The target was a periplasmic protein from Shewanella, or possibly one domain of it.

Target sequence: MLTQVKTLVLGGLVLSASTVVWADEAEKAFSKEAIECAAYYQISSEAIGAMNAPQMQAVGERLKSSKIESENLAKKYSSEAEVTQAVAAAKARQIESLGGSSNLGALMGKYKEECKNLLADPQKRLDYWTMATM

Starting minibinder sequence: SEEMRAEIEGLISFNTDELTERYGDREYYEKFFAGLKAEYPDEKLLFILSDIIILLALLDMVDNNQ

Here is the predicted structure of the unmutated complex.
């Protein structure tokens, strides 16, 4: 009985230290995901706006709203200045990765589904990163 | 809702006109969108139509930057 108690205490101390590190990593990963989505929605909103078509006004407004919502999620775990800078950097990287038109389908396919899931259930995505960074 | 249906019809009309102007064959696109309309409920159809126009907008952005 005394030996089992000592083992549980030592195991608990190790788990406590690991838990603190993993929680911080999960919040960073979540914030990074939200930053990527804010950049994707910003690029998409700007592209829609450039077409200057009245029929797409509602599409453009939904993209603007999704960009703001993604930024707000990122700001839960990062400063406003860090998020603003990171969104600008992610935007530049995503535009550069487009290259020719053959890359558009892959980029859009990646972000449209991931970002829809983030906004639909942000807590589920945070829970995912908590598990993934253990 | 009636507002969502009006947006769907506007997006179908715009996508049909735009794709026909770029690639021709209006009848093909009319049949394609009628098929989508028959297969999907309004909420999912709205997302599909929006994704198509976002792709077209991104193509224009790439062409203008290249």
């Amino acid at each position: 009985m005394l030996t089992q108690v000592k083992t549980l205490v030592l195991g608990g101390l190790v788990l406590s230290a690991s838990t603190v590190v993993w929680a911080d990593e999960a919040e960073k990963a979540f914030s990074k995901e939200a930053i990527e989505c804010a950049a994707y929605y910003q690029i998409s909103s700007e592209a829609i706006g450039a077409m200057n078509a009245p029929q797409m006004q509602a599409v453009g407004e939904r993209l603007k709203s999704s960009k703001i919502e993604s930024e707000n999620l990122a700001k839960k775990y990062s400063s406003e200045a860090e998020v603003t800078q990171a969104v600008a950097a992610a935007k530049a990287r995503q535009i550069e990765s487009l290259g020719g038109s053959s890359n558009l389908g892959a980029l859009m396919g990646k972000y449209k589904e991931e970002c829809k899931n983030l906004l639909a259930d942000p807590q589920k995505r945070l829970d995912y990163w908590t598990m993934a960074t253990m | 809702s009636e507002e969502m249906r009006a947006e769907i019809e506007g997006l179908i009309s715009f996508n049909t006109d735009e794709l026909t102007e770029r690639y021709g064959d209006r009848e093909y696109y009319e049949k394609f969108f009628a098929g989508l309309k028959a297969e999907y409920p309004d909420e999912k159809l709205l997302f599909i139509l929006s994704d198509i126009i976002i792709l077209l907008a991104l193509l224009d952005m790439v062409d203008n930057n290249q």

All structures and binding effects described here were computed, and experiments would be needed to confirm them.

The first mutant carried arginine in place of binder Asp51, glycine in place of Ala57 and glutamate in place of Gln66. It ranked far lower than the starting design, which remained the incumbent. Asp51, in binder helix 3, had formed a salt bridge with target Lys112, and Ala57 had rested against target Ala47, Ile48 and Met51. No reliable complex was obtained, so charge repulsion and lost packing were only plausible explanations.

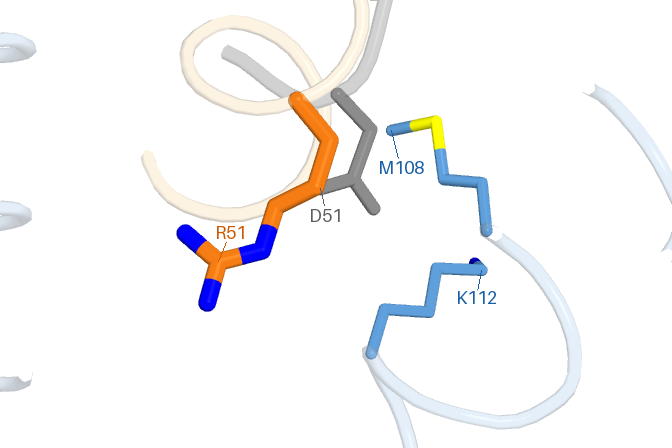
Arginine (orange) in place of binder Asp51 (gray), overlaid on the incumbent's pose, with target Met108 and Lys112 (blue). The close-ups each come from a single predicted structure, whose polar contacts are dashed; some don't hold up in repeat predictions, and the text doesn't count them.

Alanine in place of both Leu46 and Asp51, with threonine in place of Ile54, gave a much poorer predicted binder that could not be placed with confidence. Binder Ile54 had sat among target Ile48, Val59, Leu63 and Met108, a hydrophobic patch probably ill suited to the smaller, polar threonine. Alanine at 51 could not supply the salt bridge, while Leu46 had only grazed target Arg62.

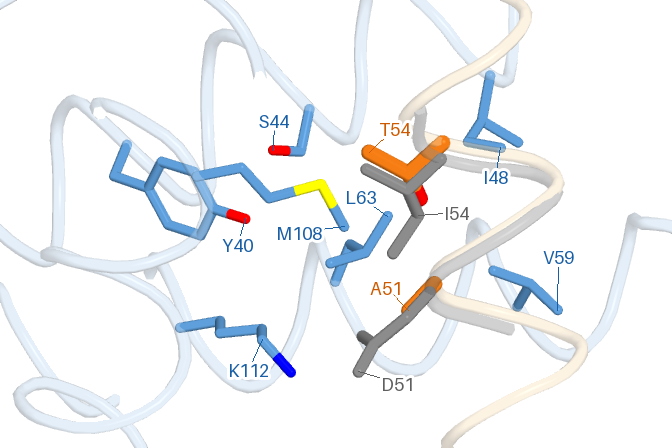
Threonine in place of binder Ile54 and alanine in place of Asp51, overlaid on the incumbent's pose near target Ile48, Val59, Leu63, Met108 and Lys112.

A mutant with arginine in place of both Glu7 and Ile54, and valine in place of Arg22, ranked lower. The binder adopted a different pose, in which its Val22 met target Lys112 and neither new arginine held a stable contact. Loss of the Ile54 packing, or of the salt bridge from Glu7 in helix 1 to target Arg62, may have prompted the shift.

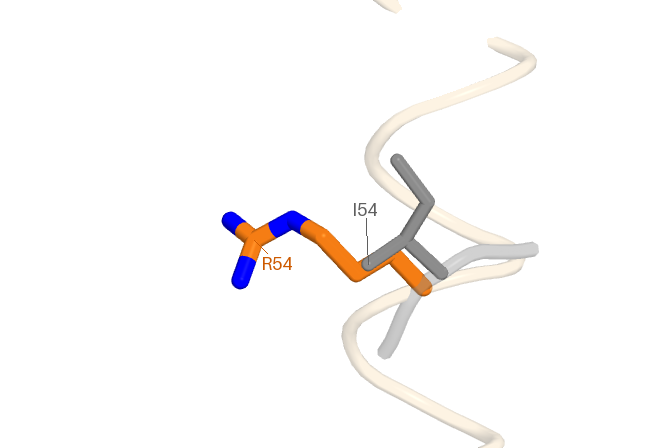
Arginine in place of binder Ile54, with the incumbent overlaid on the mutant's pose.

Glycine in place of Ala57, on its own, was predicted to impair binding. The alanine had fitted against target Ala47, Ile48 and Met51, whereas glycine only brushed Ala47 and Met51. Binder Leu58 gained contact with target Met108, but binder Ile54 lost target Val59. The missing methyl group and glycine's low helix propensity could both have contributed.

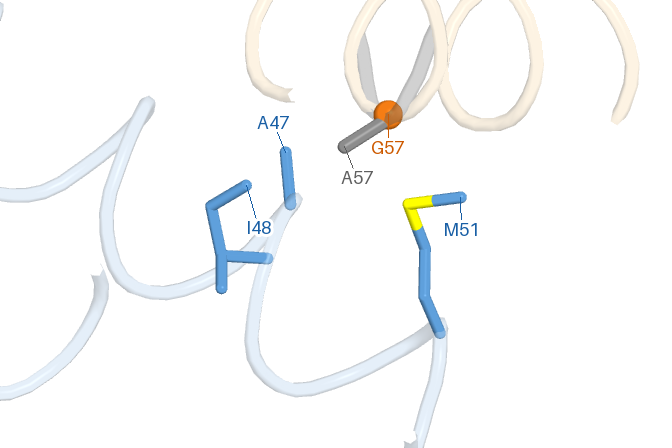
Glycine in place of binder Ala57, beside target Ala47, Ile48 and Met51.

With methionine in place of Ile54 and valine in place of Leu59, predicted binding was greatly reduced. Binder Ile54 had occupied the hydrophobic patch, and Leu59 had lain against target Ser101 and Leu104. Although both replacements were nonpolar, no dependable pose emerged, suggesting that side-chain shape mattered at one or both sites.

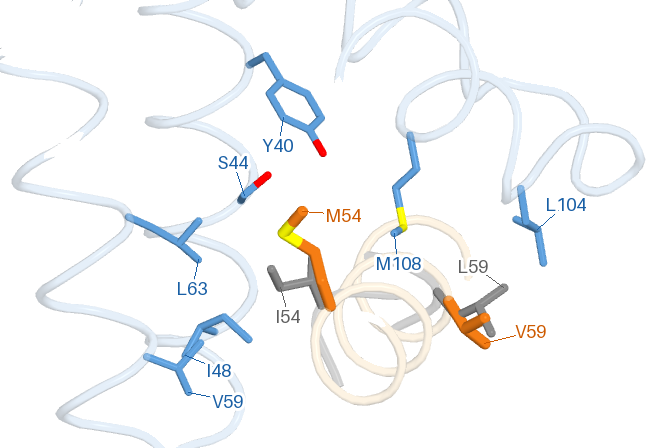
Methionine in place of binder Ile54 and valine in place of Leu59, with target Ile48, Val59, Leu63, Leu104 and Met108.

Serine in place of Gly10, tryptophan in place of Leu55 and leucine in place of Ala57 together ranked far lower. Binder Leu55 had contacted target Leu104 and Met108, Ala57 had sat close against the target, and Gly10 had been peripheral. The bulkier residues may have crowded helix 3 away from the surface, but the modelled complex was too uncertain to show this.

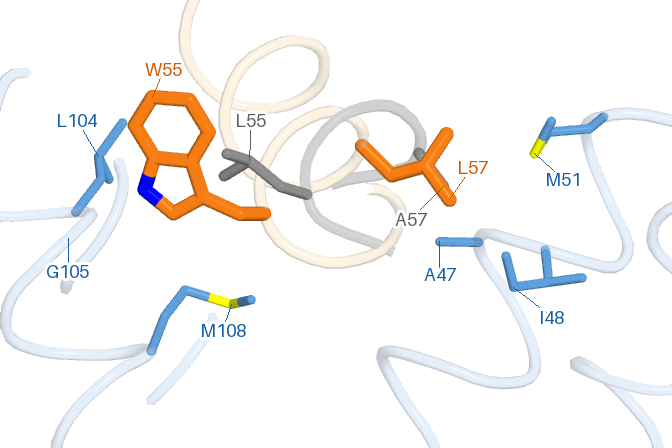
Leucine in place of binder Ala57 and tryptophan in place of Leu55, with target Ala47, Ile48, Met51, Leu104 and Met108.

The next mutant combined serine in place of Glu7 with valine in place of both Arg22 and Met61, and was a far poorer predicted binder. Its position on the target was unresolved. Serine lacked the charge to pair with target Arg62, and valine was perhaps too short to reach target Ile43 and Ala47 as Met61 had. Binder Arg22 had made only glancing contact with target Met51.

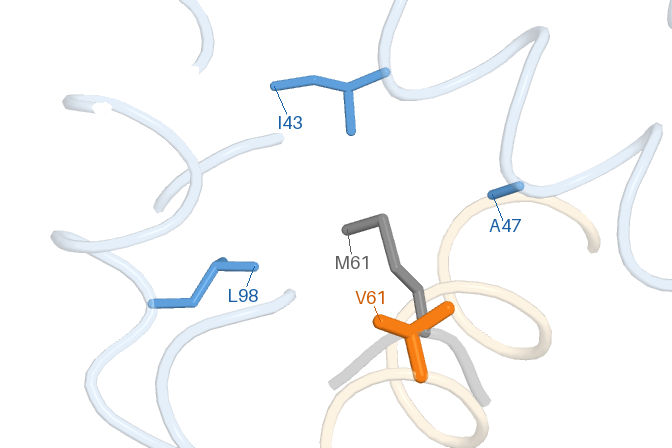
Valine in place of binder Met61, near target Ile43, Ala47 and Leu98.

Alanine in place of Ile53 was predicted to improve binding greatly, and this mutant became the incumbent. The isoleucine, in helix 3, had pressed against target Met56, whereas alanine only skimmed target Ile48 and Met56. Binder Asp60 and Val62 gained contacts with target Met51 and Ser101, respectively, while binder Phe14, Ser50 and Asp51 lost their packing against target Gln55, Val59 and Met108. The contacts alone did not explain so large a gain; the smaller residue may have let the helix settle more comfortably.

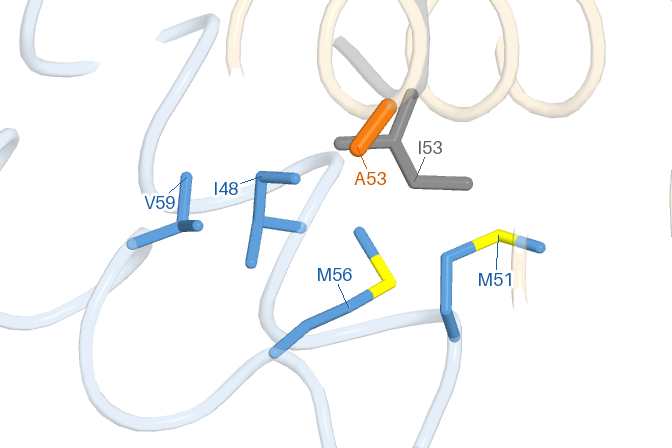
Alanine in place of binder Ile53, with target Ile48, Met51, Met56 and Val59.

On that background, isoleucine in place of Glu18 and histidine in place of Asp60 gave a better predicted binder, and both were carried forward. Binder Ile18 packed against target Met51, which the glutamate had scarcely reached, and His60 kept the aspartate's contact with the same residue. Binder Leu11 also gained target Met56. Removing carboxylates from around a nonpolar methionine plausibly helped, although neither substitution was tested alone.

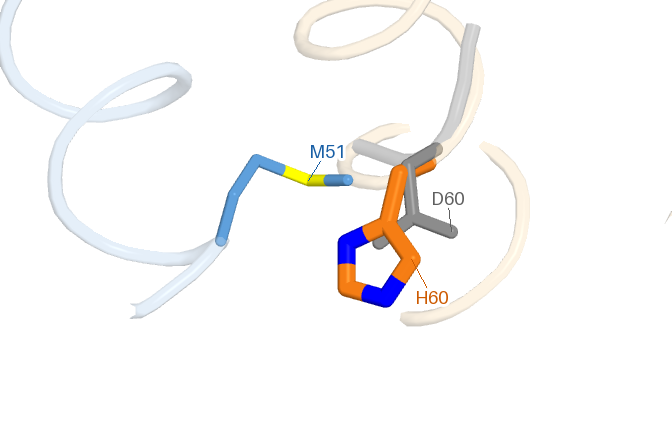
Histidine in place of binder Asp60, beside target Met51.

Lysine in place of Phe14, serine in place of Ala38 and methionine in place of Gln66 ranked higher, and all three entered the incumbent. Binder Lys14 retained the phenylalanine's contacts with target Ala53 and Gln55 but not those with Met51 and Met56. The binder's own Ala53 now packed against target Met56. Its terminal Met66 lightly touched target Ala50 and Ile95, and Ser38 in helix 2 had no lasting contact. The gain could not be assigned to any one substitution.

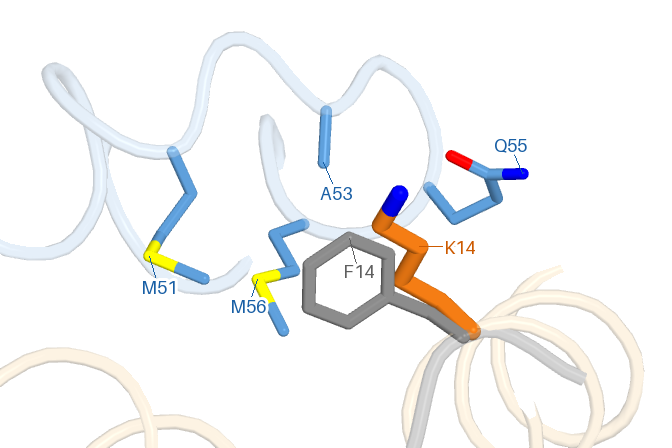
Lysine in place of binder Phe14, with target Met51, Ala53, Gln55 and Met56.

Leucine in place of Ile18, arginine in place of Ser50 and serine in place of binder Ala53 were together predicted to impair binding severely. Binder Ser50 had formed a hydrogen bond with target Arg62; the arginine kept contact with target Val59 but set a like charge beside Arg62. Binder Ser53 only grazed target Ile48 and Met56, while Leu18 still met target Met51. Repulsion and a hydroxyl group in nonpolar surroundings were both possible causes.

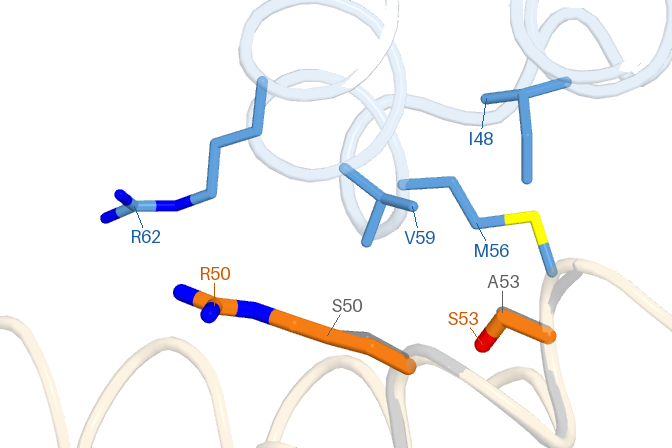
Arginine in place of binder Ser50 and serine in place of binder Ala53, with target Ile48, Met56, Val59 and Arg62.

With isoleucine in place of Lys14 and lysine in place of Glu30, predicted binding was essentially unchanged, and the incumbent was retained. Binder Ile14 reached target Met56 as well as Ala53 and Gln55, without evident benefit. Position 30, in helix 2, made no persistent target contact with either charge.

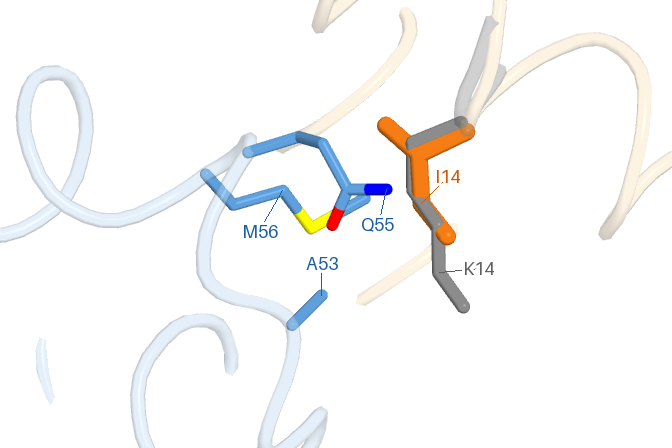
Isoleucine in place of binder Lys14, near target Ala53, Gln55 and Met56.

A mutant bearing methionine in place of Ile18, valine in place of Asp51 and histidine in place of Ile54 ranked far lower. It yielded no trustworthy pose, leaving the fate of the contact between position 18 and target Met51 unknown. Valine could not form the salt bridge to target Lys112, and the polar histidine ring probably suited the hydrophobic patch less well than isoleucine.

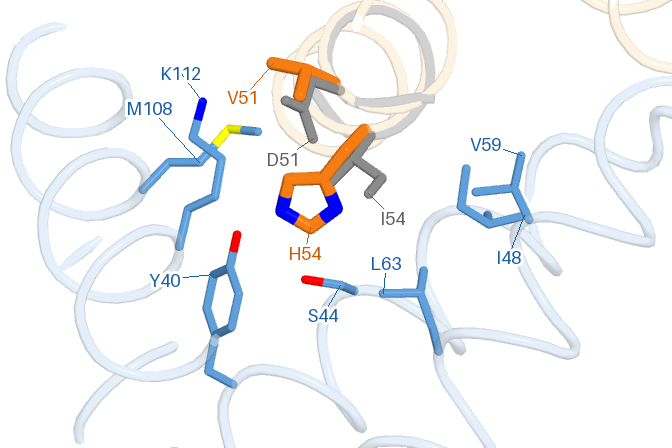
Histidine in place of binder Ile54 and valine in place of Asp51, overlaid on the incumbent's pose near target Ile48, Val59, Leu63, Met108 and Lys112.

Isoleucine in place of Lys14, leucine in place of Asn15 and glycine in place of Pro41 ranked about level with the incumbent and were not kept. Binder Ile14 again added contact with target Met56, which position 15 merely brushed as either asparagine or leucine. Position 41, in a binder loop, did not engage the target before or after.

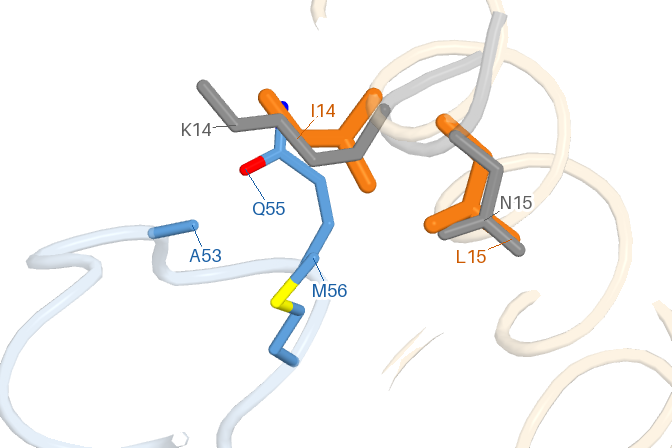
Isoleucine in place of binder Lys14 and leucine in place of Asn15, with target Ala53, Gln55 and Met56.

Methionine in place of both Ile18 and binder Ala53 produced a poorer predicted binder. The new side chains still touched target Met51 and Met56, respectively, but binder Leu11, Ala57 and Met61 lost their respective contacts with target Met56, Met51 and Ala47. This was consistent with bulk at 53 holding its neighbours away from the target, although an effect of position 18 could not be excluded.

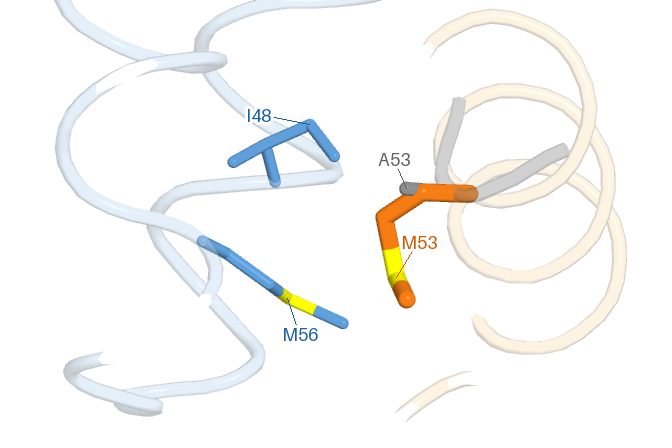
Methionine in place of binder Ala53, beside target Ile48 and Met56.

Serine in place of Gly10 left predicted binding about the same and was not adopted. The serine lay against target Gln55, which glycine had hardly touched, and binder Phe47 gained contact with target Lys116. This tolerance suggested that the earlier mutant containing Ser10 had suffered from Trp55 or Leu57, though its background differed.

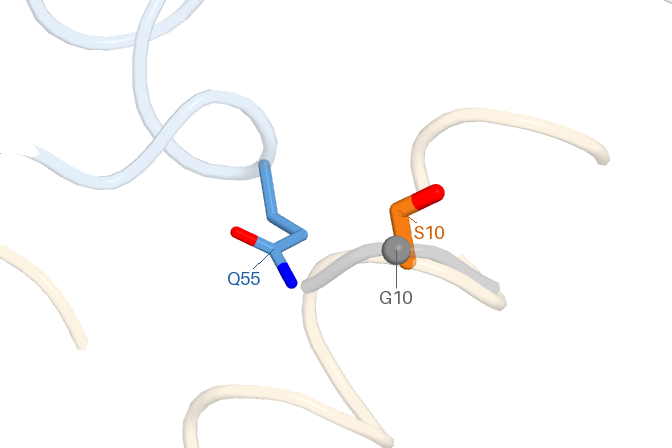
Serine in place of binder Gly10, next to target Gln55.

Tyrosine in place of Ala57 sharply reduced predicted binding, and no credible complex was modelled. The space against target Ala47, Ile48 and Met51 probably could not admit an aromatic ring. Together with the results for glycine alone and leucine in combination, this pointed to a site sized for a methyl group.

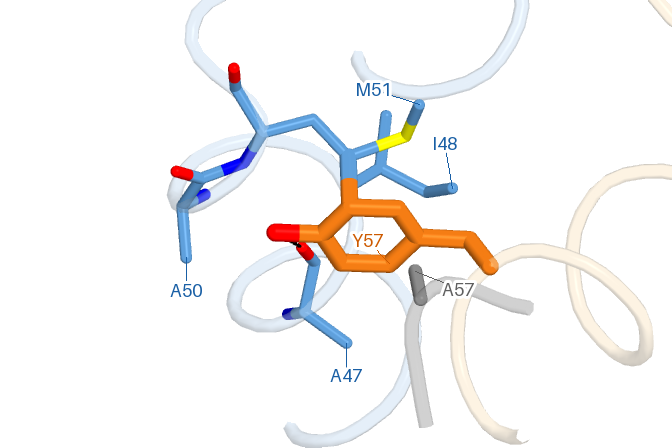
Tyrosine in place of binder Ala57, with target Ala47, Ile48, Ala50 and Met51.

Isoleucine in place of Lys14, as a single substitution, ranked about the same as the incumbent, so lysine stayed. Contacts with target Ala53 and Gln55 persisted, and target Met56 was added. As in the combined mutants, extra hydrophobic contact here brought no clear advantage.

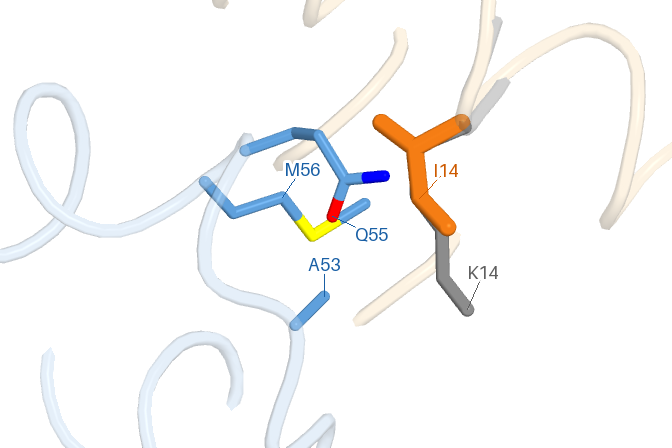
Isoleucine in place of binder Lys14, alongside target Ala53, Gln55 and Met56.

The best design overall carried Lys14, Ile18, Ser38, Ala53, His60 and Met66. It ranked far higher than the starting design, and its interface was predicted with confidence.

Final minibinder sequence: SEEMRAEIEGLISKNTDILTERYGDREYYEKFFAGLKSEYPDEKLLFILSDIAILLALLHMVDNNM

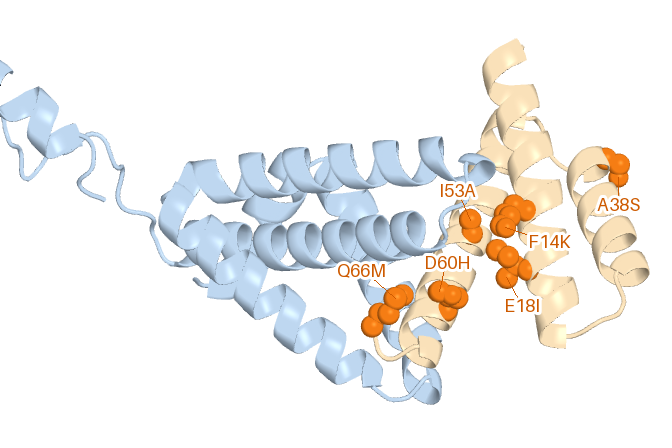
The final complex, with the target in pale blue, the binder in pale orange and side chains that differ from the start as orange spheres.

Taken together, the predictions favored a closely fitted, largely nonpolar face on binder helix 3. Ile54 sat among target Ile48, Val59, Leu63 and Met108; binder Leu55, Leu58 and Leu59 gathered around target Leu104; and binder Met61 and Val62 extended the face toward target Ile43 and Leu98. Alanine was preferred at binder positions 53 and 57, the preferences best supported by single substitutions. The favored designs also kept acidic Glu7 and Asp51 opposite target Arg62 and Lys112, with binder Ser50 hydrogen-bonded to that arginine. Binder Leu11 covered target Met56 and Val59, binder Ile18 and His60 were jointly preferred to acidic residues beside target Met51, and binder position 14 accepted lysine or isoleucine about equally.

The predictions argued against bulk at binder position 53 or 57 and against glycine at 57. On the evidence of combined substitutions only, they also disfavored replacing Ile54, removing either salt bridge, or placing positive charge beside target Arg62 or Lys112.